User: The target is a Leptospira PIN domain protein, the toxin component of a toxin-antitoxin system.

Target sequence: MPANLLADGNVDIRIVRELGNFGYIVHSISEDYKGLSDYQIIQLAKRLDSVILTLDKDFGEWVFSHKEDSLGVIFLRYDAKEYQKITVSLTKLLELHDVNLKGKFAILTLTKVRIREIHL

Starting antibody Fv, numbered sequentially along each chain: VH: EVQLVESGAEVKKPGSSVKVSCKASGYASTEYPIHWVRQAPGQGLEWMGGILILFSKPYYAQKFQGRVTITADESTSTAYMELSSLRSEDTAVYYCARADPYYLGALGVWGQGTTVTVSS VL: QSALTQPASVSGSLGQSVTISCTGTSSDIGGDGYVSWYQQHPGKAPNLMIYEDTRLSGVSNRFSGSKSGNTASLTISGLQAEDEADYYCSSYVSPDNYVFGGGTKLTVL

Predicted structure:
């Protein structure tokens, strides 16, 4: 099965829909887990062994500062009009790293991916 | 294998309360919502509310707000539904059901049902 | 919140097809609502059959679901005796916005 993804509320719903069309299991935090705090979202992601998909850099820095080394996090940086291209880049990243993004956070743009270890 | 086992049948007097339990077992038994659905004799299904056991996060149908309390005990993976100020029209079978992990809007696993009879 | 509207009963002969409708509004089925279909035999808990147009594992291809505008439809082809049951639709928007239809009794003649 493709990896489970948790998309936070700032992720474009068109990206979530396209990922589902590619066969990924994606749950929208704002739609399916309404009313959870950031801490609770992190705990849910750990329990489900899910990769968090977000555009919120402050959320990623919170994960890093608290050394949440069991999480996988993907930050998307793109122009909103380019949502289809970033989705393709995202699926390519997931195909390469789909089982091994734990303890890492990836910054994904249209042209680059940068991966950092959380515990370092 | 996910299973939901409910508590036994209850006979109650008008004006009293009933508390039905739903013990969940199997994969991700606390990370996907448990819902409560009742069915009066010869009548249809009626959604009452639900809970995410992991955080004891309840969700309520507007019709039952104020009369129903949904709680959870994560350590036993058990959800509870308490309905107060019972009336004869509350006589029904009370089901718990768990959201399908792929399709969170669908109720994929159901308990056996708890018959609650309210009679004077 | 309004219940979804289903016919109280439908009937069909062995081997034929029937369609059960489920009508809501633009705020549920016609909008962001996801539709599920459940089969319930007497004395049993409901059994999830279809999510939107997807059959759940083990569900016969004689069952199909569709949605257009504010109305979802369950079509059962090649009717068999065991298809005689009550059928419910539901609409899901979010964990606090869930509603069932009134149910349809299917009689196989």
């Amino acid at each position: 099965m493709p990896a489970n993804l948790l998309a936070d509320g700032n992720v474009d719903i068109r990206i979530v829909r396209e990922l589902g069309n590619f066969g990924y299991i994606v749950h929208s935090i704002s739609e399916d887990y309404k009313g959870l705090s950031d801490y609770q979202i992190i705990q849910l992601a750990k329990r489900l062994d899910s990769v968090i998909l977000t555009l919120d850099k402050d959320f990623g820095e919170w994960v890093f500062s608290h050394k949440e080394d069991s999480l996988g996090v993907i930050f998307l940086r793109y122009d909103a009009k380019e949502y289809q291209k970033i989705t393709v880049s995202l699926t390519k990243l997931l195909e390469l790293h789909d089982v091994n993004l734990k303890g890492k956070f990836a910054i994904l743009t249209l042209t680059k991916v940068r991966i950092r270890e959380i515990h370092l | 294998e996910v299973q939901l086992v409910e508590s036994g049948a209850e006979v109650k007097k008008p004006g009293s309360s009933v508390k039905v339990s739903c013990k969940a077992s199997g994969y991700a038994s606390t990370e996907y919502p448990i819902h409560w659905v009742r069915q009066a004799p010869g009548q249809g299904l009626e959604w009452m509310g639900g809970i995410l056991i992991l955080f004891s996060k309840p969700y309520y149908a507007q019709k039952f707000q104020g009369r129903v309390t949904i709680t959870a005990d994560e350590s036993t993976s058990t959800a509870y539904m308490e309905l107060s100020s019972l009336r004869s029209e509350d006589t029904a079978v009370y089901y718990c059901a768990r959201a399908d992990p792929y399709y969170l809007g669908a109720l994929g696993v159901w308990g056996q049902g708890t018959t609650v009879t309210v009679s004077s | 919140q309004s219940a979804l509207t289903q016919p109280a009963s439908v009937s069909g002969s062995l081997g034929q097809s029937v369609t059960i409708s489920c009508t809501g509004t633009s705020s549920d089925i016609g909008g962001d609502g996801y539709v599920s279909w459940y089969q319930q035999h007497p004395g049993k808990a409901p059994n999830l059959m279809i999510y939107e147009d997807t059959r759940l594992s083990g569900v016969s291809n004689r069952f199909s679901g569709s949605k257009s505008g504010n109305t979802a439809s369950l079509t059962i082809s090649g009717l068999q005796a065991e298809d005689e049951a009550d059928y419910y639709c539901s609409s899901y928007v979010s964990p606090d916005n869930y509603v069932f239809g009134g149910g349809t009794k299917l009689t196989v003649l």

Model: All structures and binding outcomes here are computed predictions, with no measurement behind them.

User: What happens with heavy K57V plus light D96N and N97M?

Model: Heavy K57 rests on target G35, light D96 forms a salt bridge with target K34, and light N97 has no stable contact. The variant comes out far behind the starting template in the prediction. It cannot be placed reliably, perhaps partly because asparagine lacks the charge that attracts the lysine.

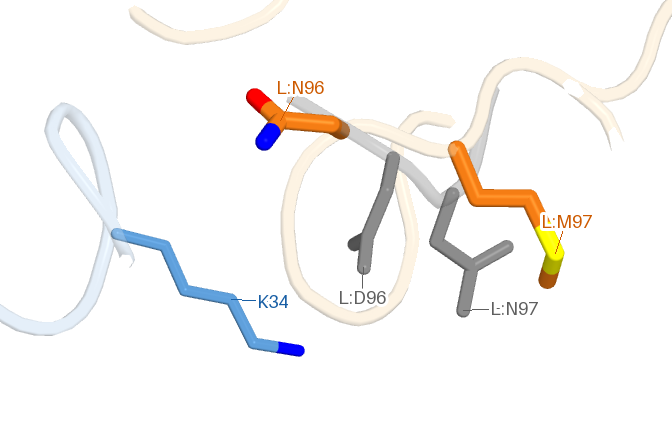
Light D96N and N97M overlaid on the template's pose near target K34, with old side chains gray, new ones orange and target residues blue. Throughout, dashed lines are the polar contacts of just the one model drawn; the text follows the consensus of the predictions, so the two can differ.

User: What about heavy E31W, Y32I and L104Y?

Model: Heavy E31 pairs with target R47, touches L44 and L48, and hydrogen-bonds through its backbone to Y33. Heavy Y32 touches target L48, and heavy L104 meets target H27, D32 and Y33. The prediction is about level, so the template stays. Tryptophan loses the salt bridge but keeps the backbone bond and packing against target R47 and L48. Isoleucine loses contact, while the new tyrosine's hydrogen bond to target Y33 may compensate.

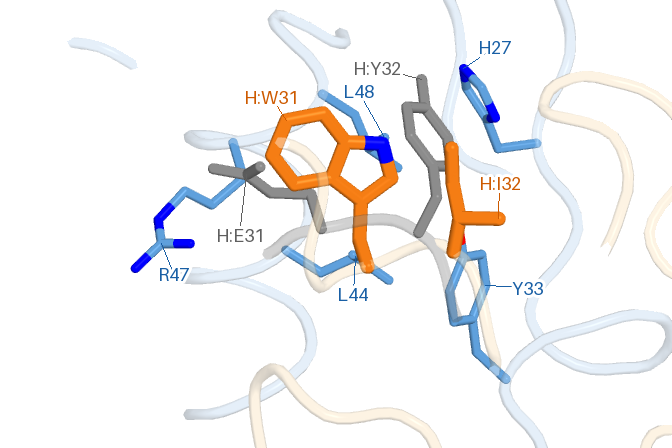
Heavy E31W and Y32I near target Y33, R47 and L48.

User: And heavy Y102W with light S94R and D96S?

Model: Heavy Y102 lies against target M1 and I25, light S94 grazes target E31, and light D96 pairs with target K34. This variant falls far behind. Its pose is uncertain, though losing the aspartate's charge is again a possible cause.

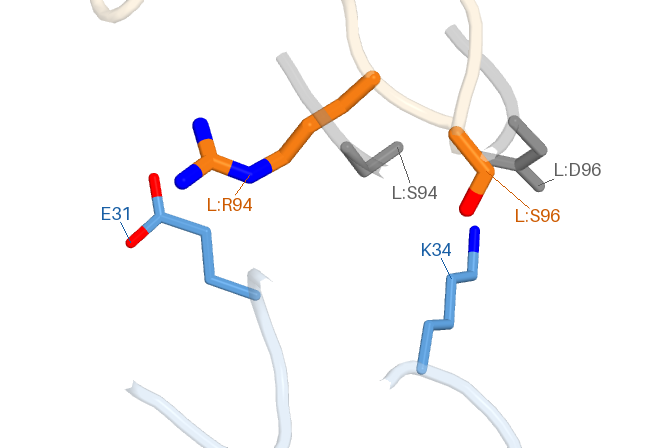
Light S94R and D96S overlaid on the template's pose near target E31 and K34.

User: How do heavy Y32F and L104I fare with light D96E?

Model: The original residues contact target L48, the patch around target D32, and target K34, respectively. The prediction puts the variant far behind, without a dependable pose. Every charge is preserved, so side-chain shape, length or the missing hydroxyl may matter.

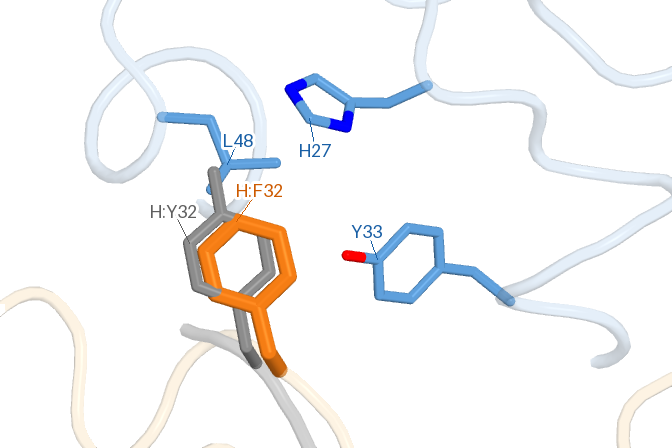
Heavy Y32F near target H27, Y33 and L48.

User: What of heavy F55V and L104H with light Y34N?

Model: Heavy F55 covers target L36, Q40 and Q43, heavy L104 meets target H27, D32 and Y33, and light Y34 brushes target E31. The variant comes out behind. Its contacts are unresolved, but valine may be too small to replace the phenyl ring.

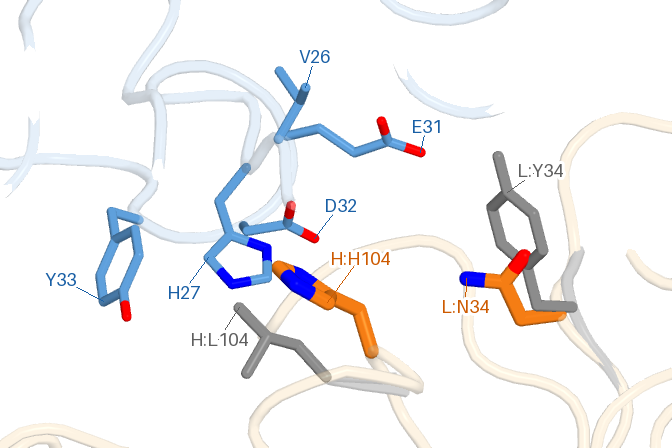
Heavy L104H and light Y34N overlaid on the template's pose near target H27, E31, D32 and Y33.

User: Suppose heavy L54E joins light Y34H and S94H?

Model: Heavy L54 sits against target L44 and R47, while both light residues skim target E31. This combination lands far behind. No reliable pose emerges, although putting a carboxylate against a leucine could be costly.

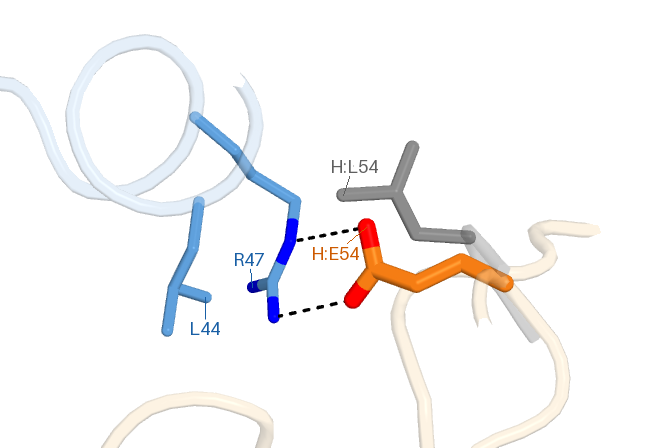
Heavy L54E near target L44 and R47.

User: What about heavy T30I and E31L with light S94T?

Model: Target R47 takes a hydrogen bond from heavy T30 and a salt bridge from heavy E31, while light S94 grazes target E31. The variant trails far behind, with no clear placement. The tryptophan variant tolerated losing that bridge, so removing both polar partners together may be the problem.

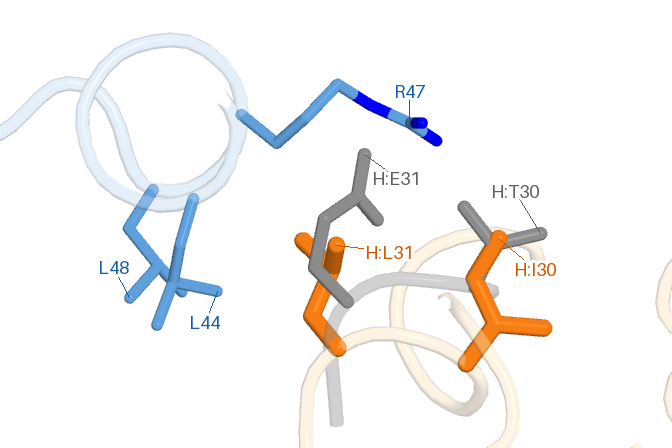
Heavy E31L and T30I near target L44, R47 and L48.

User: And heavy L52F, F55K and L104Y?

Model: Heavy L52 and F55 share target L36, and heavy L52 and L104 share target Y33. The result is far behind, and the pose is unsettled. Heavy L104Y appeared in a level variant, so suspicion falls on the bulk and charge added to hydrophobic CDR-H2.

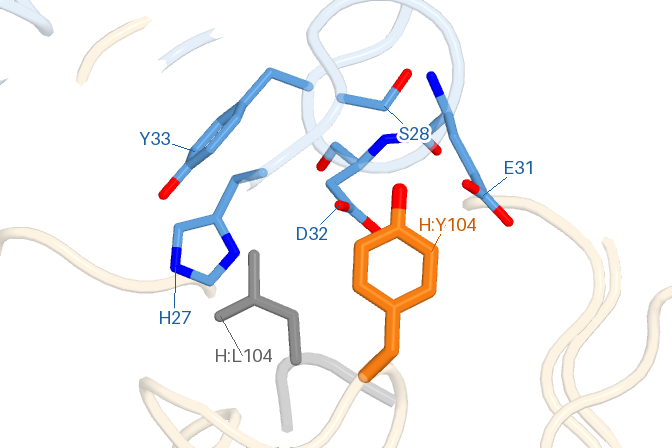
Heavy L104Y overlaid on the template's pose near target H27, D32 and Y33.

User: How about heavy A28L and Y102N with light T54K?

Model: Of these, only heavy Y102 makes steady contact, with target M1 and I25. The prediction is essentially unchanged, and the starting template stays. Asparagine still touches target I25, leucine remains free, and lysine brushes target G20. Light D32 also gains a backbone hydrogen bond to target R17. The tyrosine ring seems dispensable in this combination.

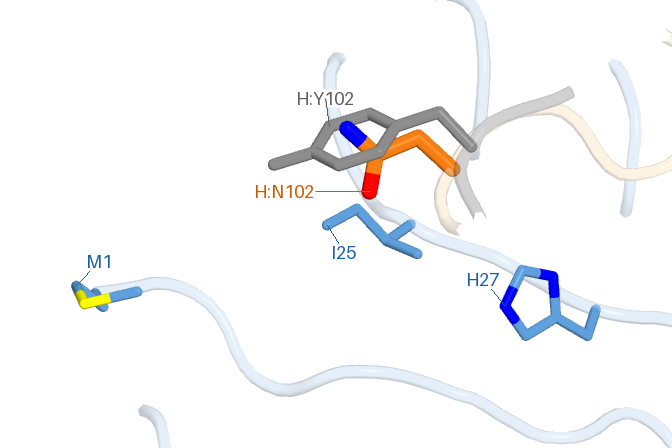
Heavy Y102N near target M1, I25 and H27.

User: What do light T54K, Y92K and P95S do?

Model: Light T54 has no regular partner. In CDR-L3, light Y92 hydrogen-bonds to target D32, and light P95 leans on the same residue. This variant comes out far ahead and becomes the template.

Light K54 hydrogen-bonds to target N21. Light K92 forms a salt bridge with target D32 and bonds to the backbone of target E31. Light S95 hydrogen-bonds along the target backbone from S30 to K34. Lysine probably suits this acidic stretch, while serine supplies a hydroxyl and backbone NH that proline lacks, though no mutation can be credited alone. Heavy L104 leaves target D32 and Y33, which heavy P33 now touches.

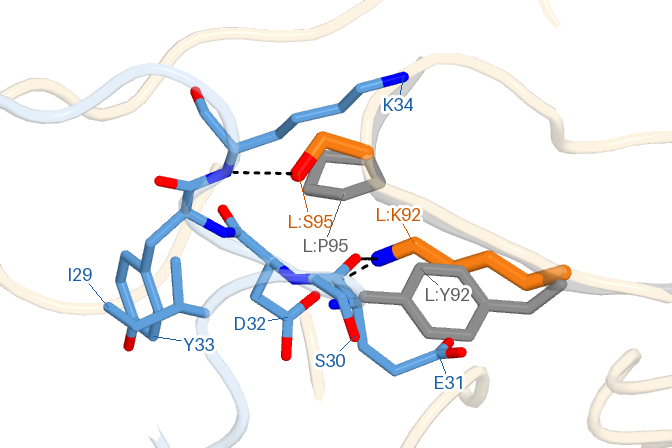
Light P95S and Y92K beside target I29 through K34, with the old binder overlaid on the new pose.

User: What follows from heavy L52P with light D32R and S94R?

Model: Heavy L52 contacts target Y33 and L36. Light D32 touches target I13 and bonds through its backbone to target R17, while light S94 skims target S30, E31 and K34. The variant finishes behind the new template. Proline loses target L36, light R94 finds no partner, and light R32 approaches target R14, suggesting repulsion. Heavy T30 and E31 also release target R47.

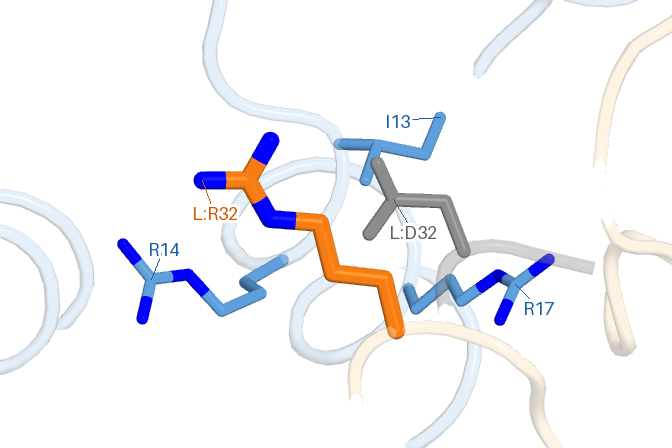
Light D32R near target I13, R14 and R17.

User: And heavy K57V and A99P with light N97P?

Model: Heavy K57 touches target G35, heavy A99 grazes target D32, and light N97 has no lasting contact. The prediction places this one behind. Heavy P99 packs against target D32, but the other new residues engage nothing steadily. Heavy Y59 loses target K34 and heavy Y32 loses target L48, which probably outweighs the gain.

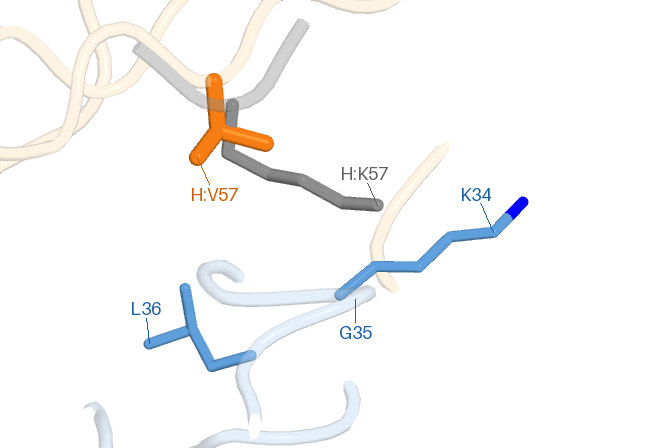
Heavy K57V near target K34, G35 and L36.

User: What about heavy F55L and P101S with light S94N?

Model: Heavy F55 spans target L36, Q40 and Q43. Heavy P101 brushes target I25 and H27, and light S94 skims target S30, E31 and K34. The variant drops far behind. Leucine trades the target glutamines for L44, serine loses contact, and asparagine only grazes target K34. Heavy T30 and E31 let go of target R47, suggesting a disturbance that extends to CDR-H1.

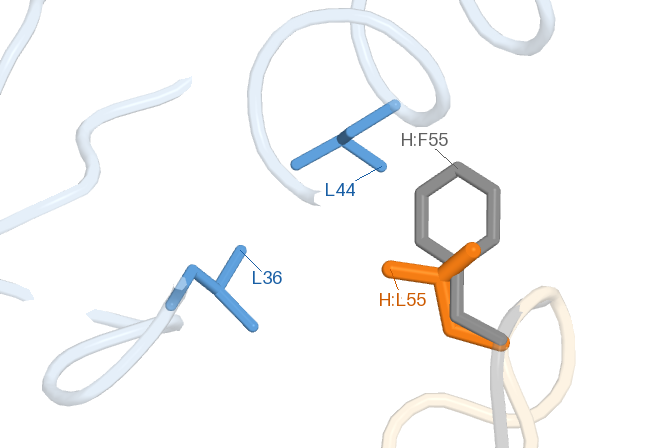
Heavy F55L near target L36 and L44, with the old binder overlaid on the new pose.

User: How do heavy L54V and L104F do with light D96S?

Model: In this template, heavy L54 touches target R47, heavy L104 touches target S28, and light D96 pairs with target K34. The variant comes out far behind. Valine keeps its contact and phenylalanine reaches target V16 and V26, but serine and heavy Y59 both lose packing against target K34. The missing salt bridge plausibly contributes.

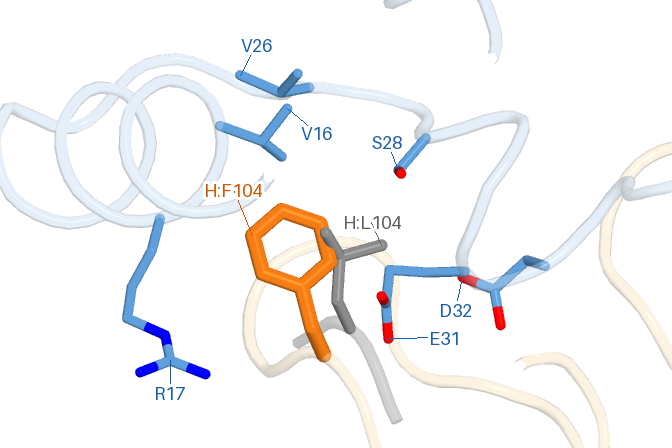
Heavy L104F near target V16, V26 and S28.

User: And heavy G105R with light D32Y and S94N?

Model: Heavy G105 in CDR-H3 has no stable contact, light D32 meets target I13 and R17, and light S94 skims target S30, E31 and K34. The variant moves ahead in the prediction and becomes the template.

Arginine forms salt bridges with target E31 and D32 and bonds to the backbone of target V26. Tyrosine keeps the old contacts and adds target R14, while asparagine settles against target E31 and K34. Better charge matching and packing probably outweigh the lost bond between light K54 and target N21.

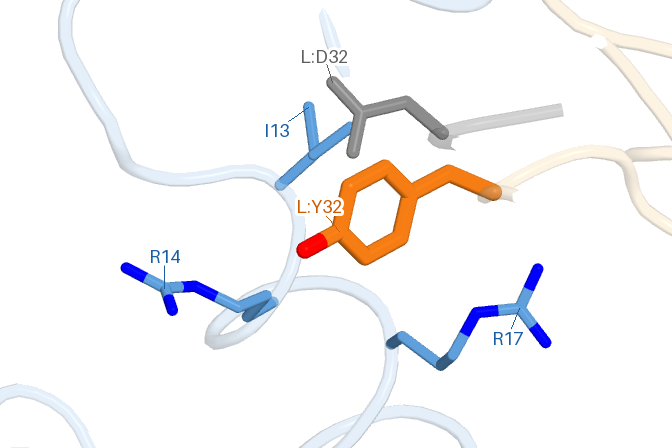
Light D32Y near target I13, R14 and R17.

User: Which design is best overall?

Model: This latest template is far ahead of the start, with a confidently predicted interface. It carries heavy G105R and light D32Y, T54K, Y92K, S94N and P95S.

Its sequence: VH: EVQLVESGAEVKKPGSSVKVSCKASGYASTEYPIHWVRQAPGQGLEWMGGILILFSKPYYAQKFQGRVTITADESTSTAYMELSSLRSEDTAVYYCARADPYYLRALGVWGQGTTVTVSS VL: QSALTQPASVSGSLGQSVTISCTGTSSDIGGYGYVSWYQQHPGKAPNLMIYEDKRLSGVSNRFSGSKSGNTASLTISGLQAEDEADYYCSSKVNSDNYVFGGGTKLTVL

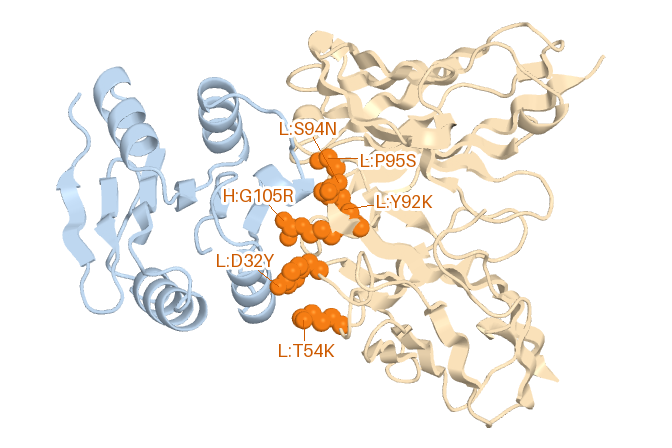
The final complex, with the target pale blue, the binder pale orange and mutated side chains as orange spheres.

User: What does this target want from a binder?

Model: The predictions favor positive side chains at light 92 and heavy 105 facing target E31 and D32, a small hydrogen-bonding residue at light 95 along the neighboring backbone, and aspartate at light 96 opposite target K34. Every variant replacing that aspartate falls far behind, even with glutamate.

They also favor hydrophobic heavy L52, L54 and F55 over target Y33, L36 and L44, polar or acidic partners for target R47 at heavy 30, 31 and 74, and tyrosine at light 32 against target I13 and R14.

They argue against shrinking or charging those CDR-H2 hydrophobes, making both heavy 30 and 31 nonpolar, or placing positive charge beside target R14. Because the mutations come in groups, each single-position preference remains an inference.